Researcher: The site on this target, a glyoxalase/fosfomycin resistance/dioxygenase domain-containing protein from Bacillales, mixes aromatic and aliphatic side chains with charged ones across strands and loops. How does a 63-residue minibinder cover the greasy parts while satisfying the polar ones?

The target sequence is: MTKTSIQSNGINGNVVIWHFVEDLLSAVEWYSDLLGTKPTSNIDVAYFFSLNEHTKLAISNRFKASEKNKLPKSAALDLQSDDIFETYRIFKEKGVRVEEIQNPIFNYYEFYLSDLENNLIKIHGFVKE

The starting binder is: SSKEARKRDRKILRAGYNEVKENKEKFNEEALDELLKEIAKKYPAIDPSILELLKVKGQELLQ

Structure prediction before any mutation:
């Protein structure tokens, strides 16, 4: 029989892609026209396009290029996990540069990691009873 | 550092979450949106994903 398959690492394909711009409302109008759809939600400093049931594009003016050298590093990719503790364990075993897993509010967990070029990546998951 | 900024962002998230949780009778969708605006104004370097998370979890508390 077959070789051992790669085990699921819990990453489920739900993603938020963060795109940072200088002029928020102009960019939102431009992307609405480009994509043929309107944002599904906003939080004053960011607008969210639901591209499909798994993918959100978030347009934000929070990390403007004109100020990037004064701002902390941000994660442009936010990947959801269905089992964040298993994802964390697997990534540590692979030698991925992970930060400590955190539980800032009820049933929400997250950790950050750095890729080969030191880009910051966020992993999040919700843990139910 | 970047880690210190994330630690501060987590504290802001927890405080905002607790404010909504402990004062549910004062909050509706509009009051939650005003809280998010106040946080964004007070903390211009806050990661906007924190504000989105607070909105989602705050709305959940108000149900």

Modeller: It starts with three helices, the first and third making most of the contacts. All the structures and binding outcomes here come from computation, and none from measurement.

Researcher: What happens with R6I in helix 1 and K55M in helix 3?

Modeller: The design ranks far worse, with no reliable pose. In the parent sequence, Arg6 forms a salt bridge with target Glu99 and lies against Tyr112 and Leu120, while Lys55 hydrogen-bonds to the target's Asn42 backbone. Neither hydrophobic replacement can supply those polar interactions, so either could be responsible.

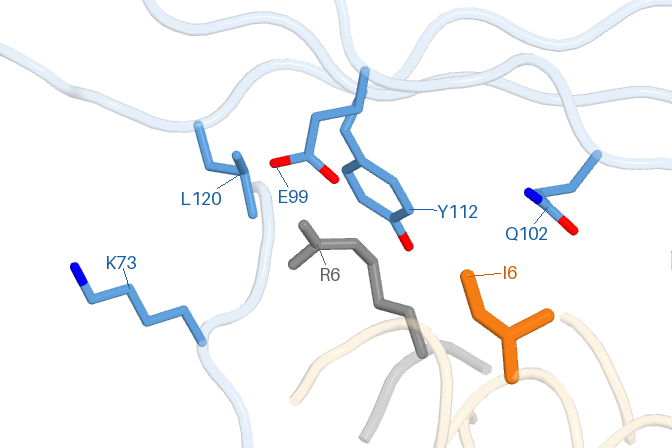
R6I is shown near target Glu99, Tyr112 and Leu120, with the old side chain gray, the new one orange and target residues blue. Here and below, any dashes link polar atoms that lie close in one sampled model; a bond that most other predictions lack is treated as absent in the text.

Researcher: And E52Q with K57P, both in helix 3?

Modeller: These are expected to hurt greatly, and the binder's placement becomes uncertain. Glu52 rests on target Phe48, and Lys57 touches target Ile105 and hydrogen-bonds to Asn107. Glutamine is a mild substitution, whereas proline may disrupt the helix, though the pair leaves the cause open.

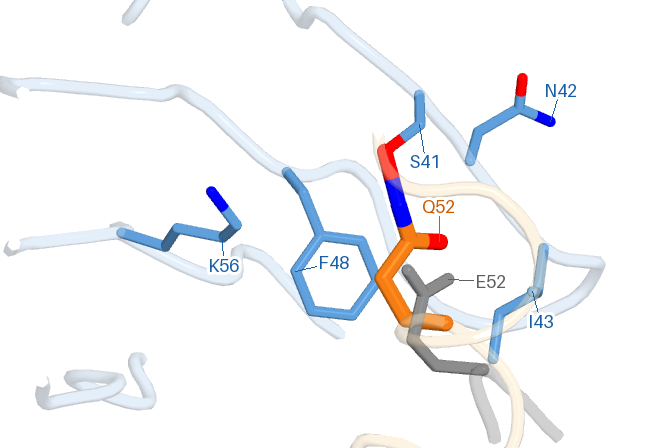
E52Q is shown with target Ile43 and Phe48.

Researcher: What about K3R, I46M and P48Y?

Modeller: That design also ranks far worse and has no trustworthy pose. Binder Lys3 contacts target Glu99, Ile46 grazes Arg62, and Pro48 sits against Trp18 and Arg62. Tyrosine may be too bulky for the proline's place, but that is only an inference.

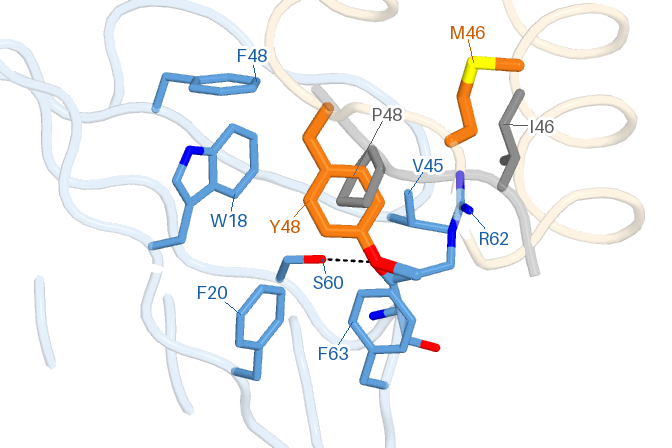
P48Y and I46M are shown with target Trp18, Phe20, Arg62 and Phe63.

Researcher: How do A31V, A45Y and K57A fare?

Modeller: They rank better and are carried into the parent sequence. In the loop before helix 3, binder Ala45 only brushes the target, while Tyr45 lays its ring against target Leu71, a plausible hydrophobic gain. Ala57 gives up the lysine's hydrogen bond, and position 31 in helix 2 has no steady target contact either way. Elsewhere, binder Ser2 gains contact with target Lys73, and binder Asp47 with Phe63. No single change can claim the credit.

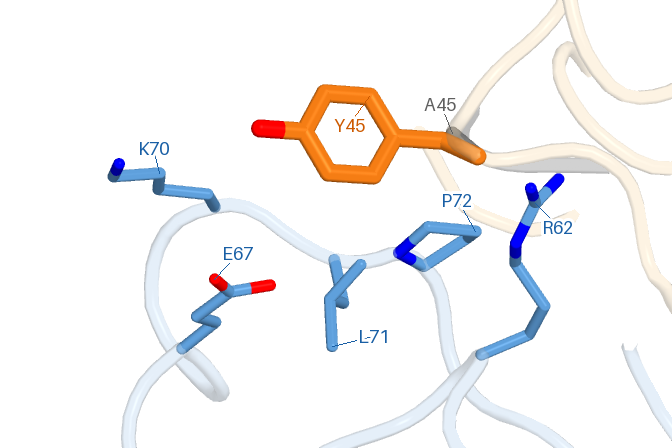
A45Y is shown with target Lys70, Leu71 and Pro72.

Researcher: Suppose that parent takes L13K, R14M and K37R.

Modeller: It ranks far worse, without a dependable pose. Binder Leu13 covers target Pro104 and Ile105, Arg14 hydrogen-bonds to that loop's backbone, and Lys37 meets target Asp44. Lysine at 13 would bring charge to a nonpolar patch, and methionine cannot replace the arginine's bonding; either may contribute.

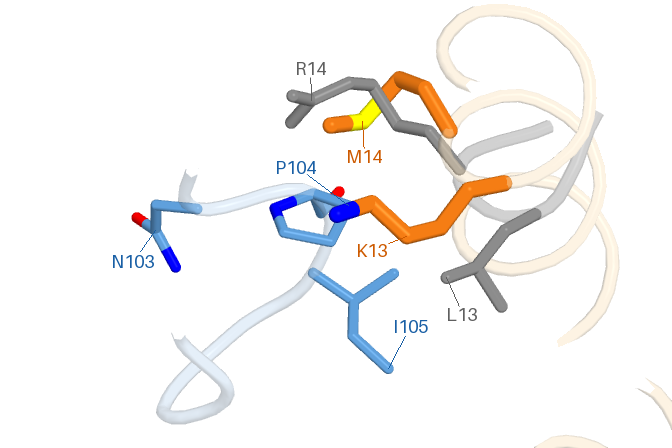
L13K and R14M are overlaid on the earlier pose beside target Asn103, Pro104 and Ile105.

Researcher: What of L13Y, R14T and P44W?

Modeller: A large loss is predicted, and no clear pose emerges. The same helix 1 contacts are at stake, along with binder Pro44, whose backbone hydrogen-bonds to target Arg62. Tryptophan retains that backbone oxygen but could reshape the loop presenting it.

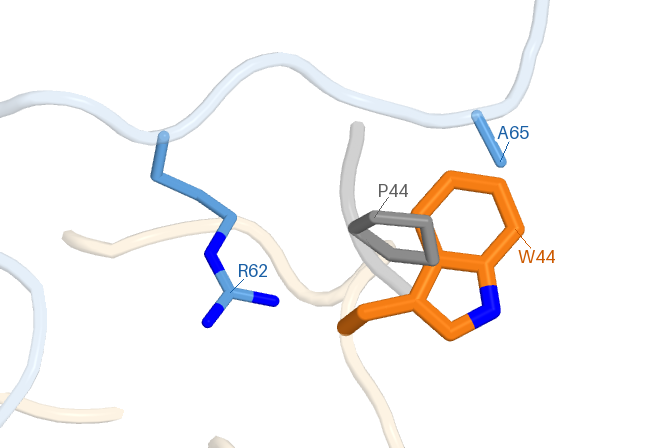
P44W is shown with target Arg62 and Ala65.

Researcher: And Y45K together with V56T?

Modeller: This ranks worse. Binder Lys45 trades the tyrosine's packing on target Leu71 for a hydrogen bond to the Lys70 backbone. Position 56 has no steady contact before or after. Binder Ala40 also loses its bond to target Arg62, and Pro48 its contact with Ser60. The new hydrogen bond apparently does not make up for the losses.

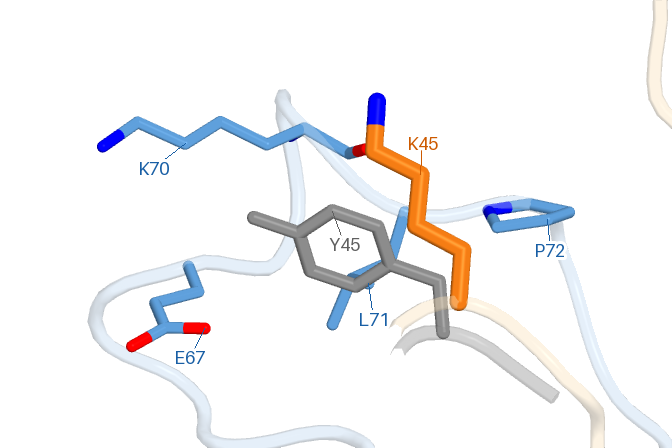
Y45K is shown with target Lys70, Leu71 and Pro72.

Researcher: What do E52L and L53V do in helix 3?

Modeller: They are expected to help, and both join the parent sequence. Leu52 lies on target Phe48 as the glutamate did, but probably suits the ring better because it brings no charge. The smaller Val53 keeps target Tyr108 and lets go of Ile105. Binder Val56 now reaches target Phe126, and Ser49 regains a hydrogen bond to Lys122. Some contacts go, including binder Leu51 against target Ile43.

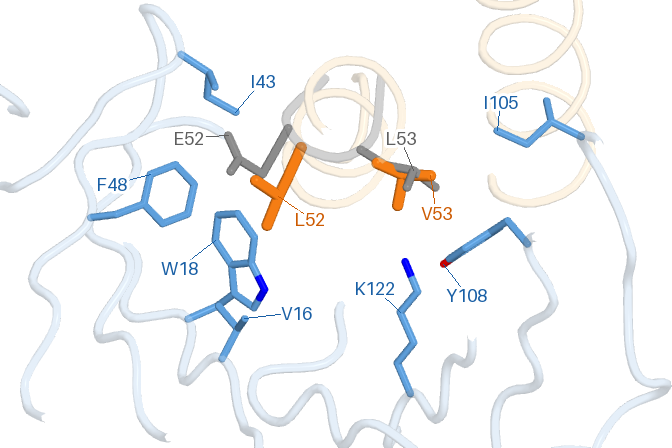
E52L and L53V are shown with target Phe48, Ile105 and Tyr108.

Researcher: How about R14Y with I50Y?

Modeller: The ranking is about the same, so the parent sequence stays. Binder Tyr14 rests on target Ile105 in place of the arginine's bond to the Pro104 backbone. Ile50 only skims target Glu110, whereas Tyr50 hydrogen-bonds to it and to Tyr112, and binder Arg10 gains a salt bridge to Glu110. Meanwhile, binder Ser2 and Val56 lose packing, so gains and losses may cancel.

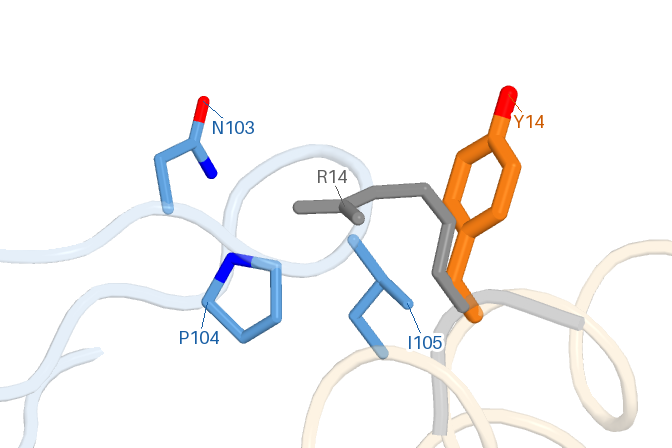
R14Y is shown with target Asn103, Pro104 and Ile105.

Researcher: Do Y17F, L36I and P48V make a difference?

Modeller: The design ranks far worse. Binder Phe17 keeps target Ile105 but loses the tyrosine's contact with Phe106. Val48 still meets target Trp18, Phe20 and Arg62, but misses Phe63, which the proline reaches. Position 36 hardly touches target Ile43 either way, and binder Ser2 loses its packing. Even conservative substitutions may loosen the fit against aromatic rings.

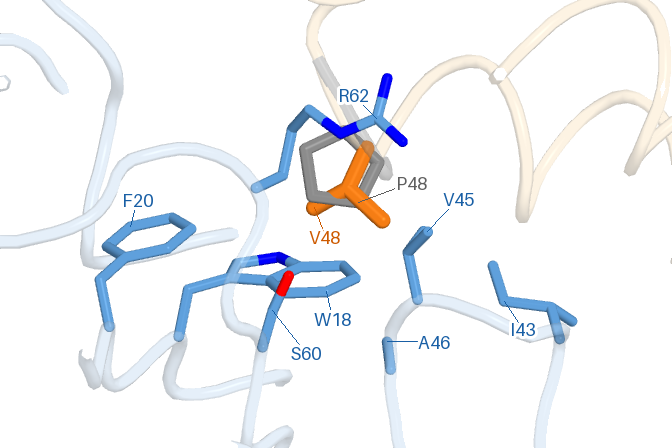
P48V is shown with target Trp18, Phe20 and Arg62.

Researcher: And R6A, R14Y and Y17F, all in helix 1?

Modeller: Together they are expected to hurt badly, leaving no credible pose. Alanine cannot form Arg6's salt bridge to target Glu99 or span Tyr112 and Leu120. R14Y and Y17F each appear in earlier designs that keep a pose, which casts suspicion on R6A without isolating it.

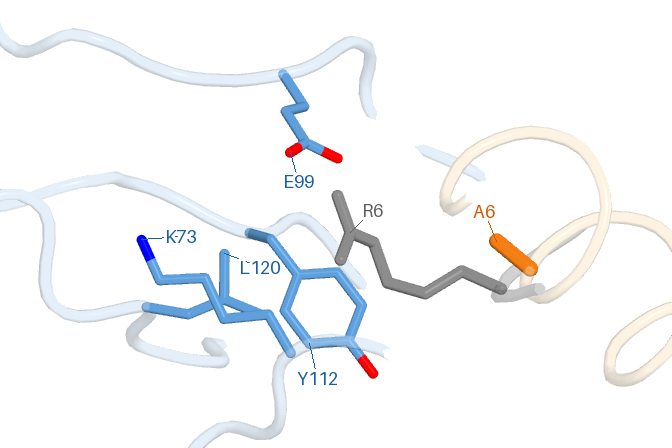
R6A is overlaid on the earlier pose beside target Glu99, Tyr112 and Leu120.

Researcher: What follows from L13M, Y17K and D47E?

Modeller: A far worse ranking, with the binding position unresolved. Binder Leu13 and Tyr17 together cover target Pro104, Ile105 and Phe106, and Asp47 lies against Phe63. Putting a charged lysine in place of a ring on that nonpolar loop is one plausible cause.

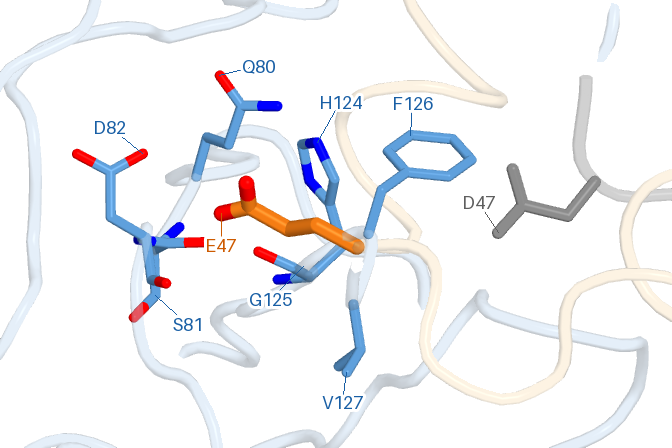
D47E is overlaid on the earlier pose with target His124, Gly125 and Phe126.

Researcher: Take A40Y in helix 2 with Y45N.

Modeller: That pair ranks far worse. Binder Tyr40 contacts target Val45 but loses the alanine's backbone bond to Arg62. Asn45 makes a backbone bond to Arg62 while giving up target Leu71. Binder Ser2 also loses its hold on target Pro72 and Lys73, suggesting that support along this target loop matters.

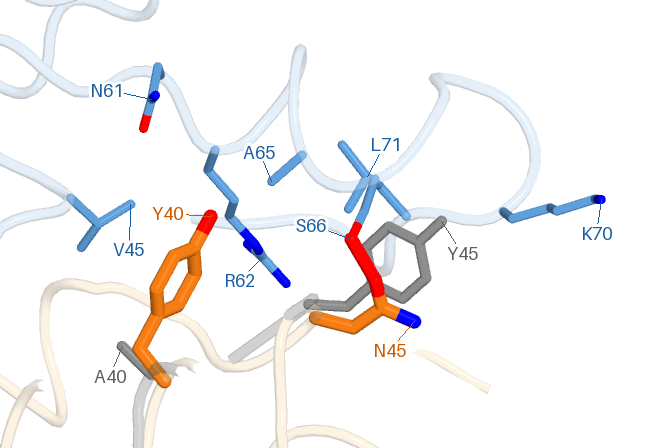
Y45N and A40Y are shown with target Val45, Arg62 and Leu71.

Researcher: What about V53A and K55Y?

Modeller: They are expected to hurt. Binder Ala53 still touches target Tyr108, with less surface to offer. Tyr55 keeps the contact with target Ile43 but lacks the lysine's hydrogen bond to the Asn42 backbone. Either loss could outweigh binder Ser49's added packing on target Lys122.

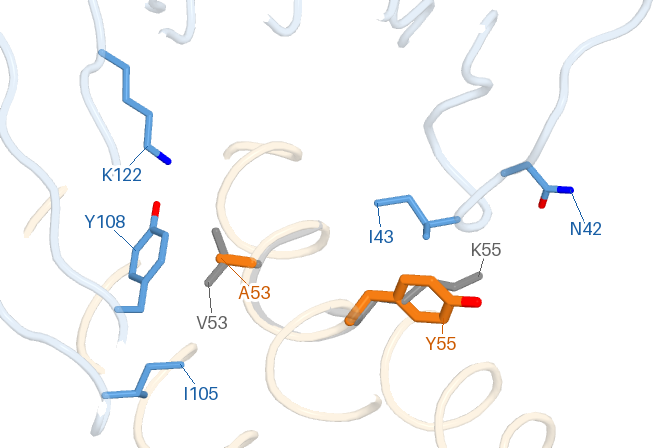
V53A and K55Y are shown with target Asn42, Ile43 and Tyr108.

Researcher: And L51I with L52E?

Modeller: The result ranks far worse. Binder Ile51 makes firmer contact with target Ile43 than the leucine does, and Glu52 still lies on Phe48. However, binder Val56 loses target Phe126, and Ser2 loses Pro72. Returning a charge to the aromatic surface is a likely cost, consistent with the earlier gain involving E52L.

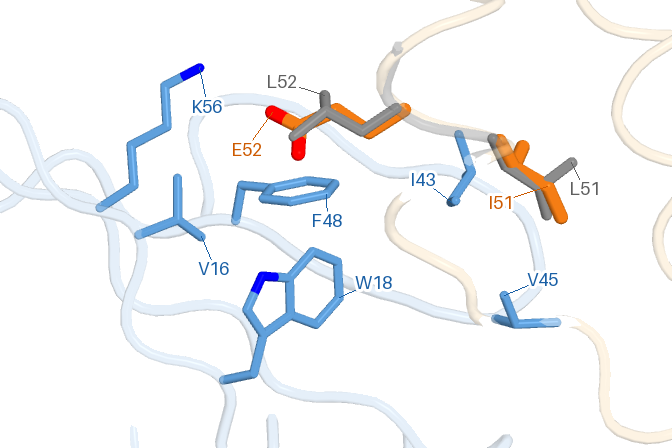
L52E and L51I are shown with target Trp18, Ile43 and Phe48.

Researcher: How does Y45K fare alongside A57R?

Modeller: It ranks far worse than the parent sequence. Here binder Lys45 does lie against target Leu71. Arg57 reaches target Ile105 and Phe126 and hydrogen-bonds to the Phe106 backbone, where alanine makes only a glancing contact with Ile105. Binder Ser2 and Val56 lose packing, but the contacts do not fully explain so large a drop.

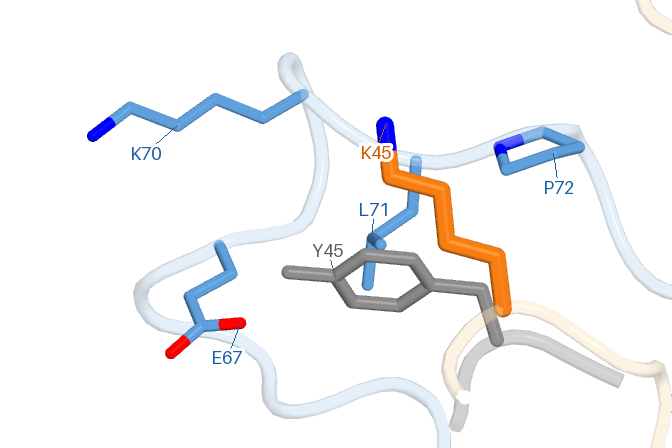
Y45K is shown with target Glu67, Lys70, Leu71 and Pro72.

Researcher: Which design is best overall?

Modeller: The one carrying A31V, A45Y, E52L, L53V and K57A. It ranks far better than the start, with a confidently predicted interface.

Its sequence is: SSKEARKRDRKILRAGYNEVKENKEKFNEEVLDELLKEIAKKYPYIDPSILLVLKVAGQELLQ

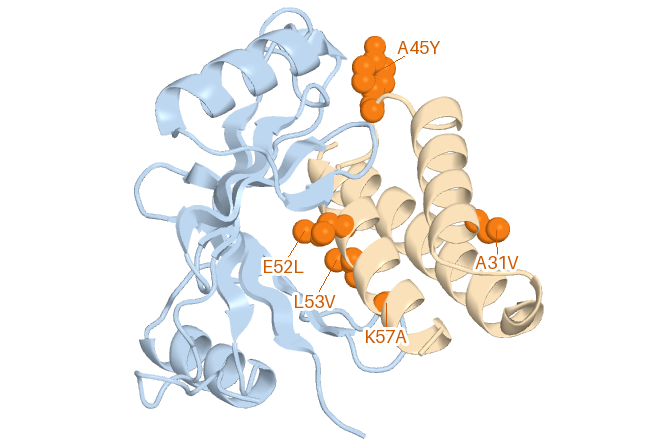
The final complex is shown with the target pale blue, the binder pale orange and side chains that differ from the start as orange spheres.

Researcher: So what does this target want from a binder?

Modeller: On binder helix 1, the predictions favor Arg6 pairing with target Glu99, and Leu13 and Tyr17 covering the target loop from Pro104 to Phe106. Position 14 can take tyrosine in place of arginine, at least alongside Tyr50. In the binder's loop, they favor backbone bonds from Ala40 and Pro44 to target Arg62, and a ring at 45 against Leu71.

On helix 3, they favor compact Pro48 among target Trp18, Phe20 and Phe63, nonpolar Leu52 on Phe48, and Val53 on Tyr108. Binder Ser49 and Lys55 supply hydrogen bonds to target Lys122 and the Asn42 backbone, and a small residue suffices at 57.

They disfavor removing the charge at binder position 6, placing charge at 13, 17 or 52, swapping Tyr45 for lysine or asparagine, and replacing Pro48. Each of these preferences is inferred from changes made in combination, and added contacts alone do not ensure better predicted binding.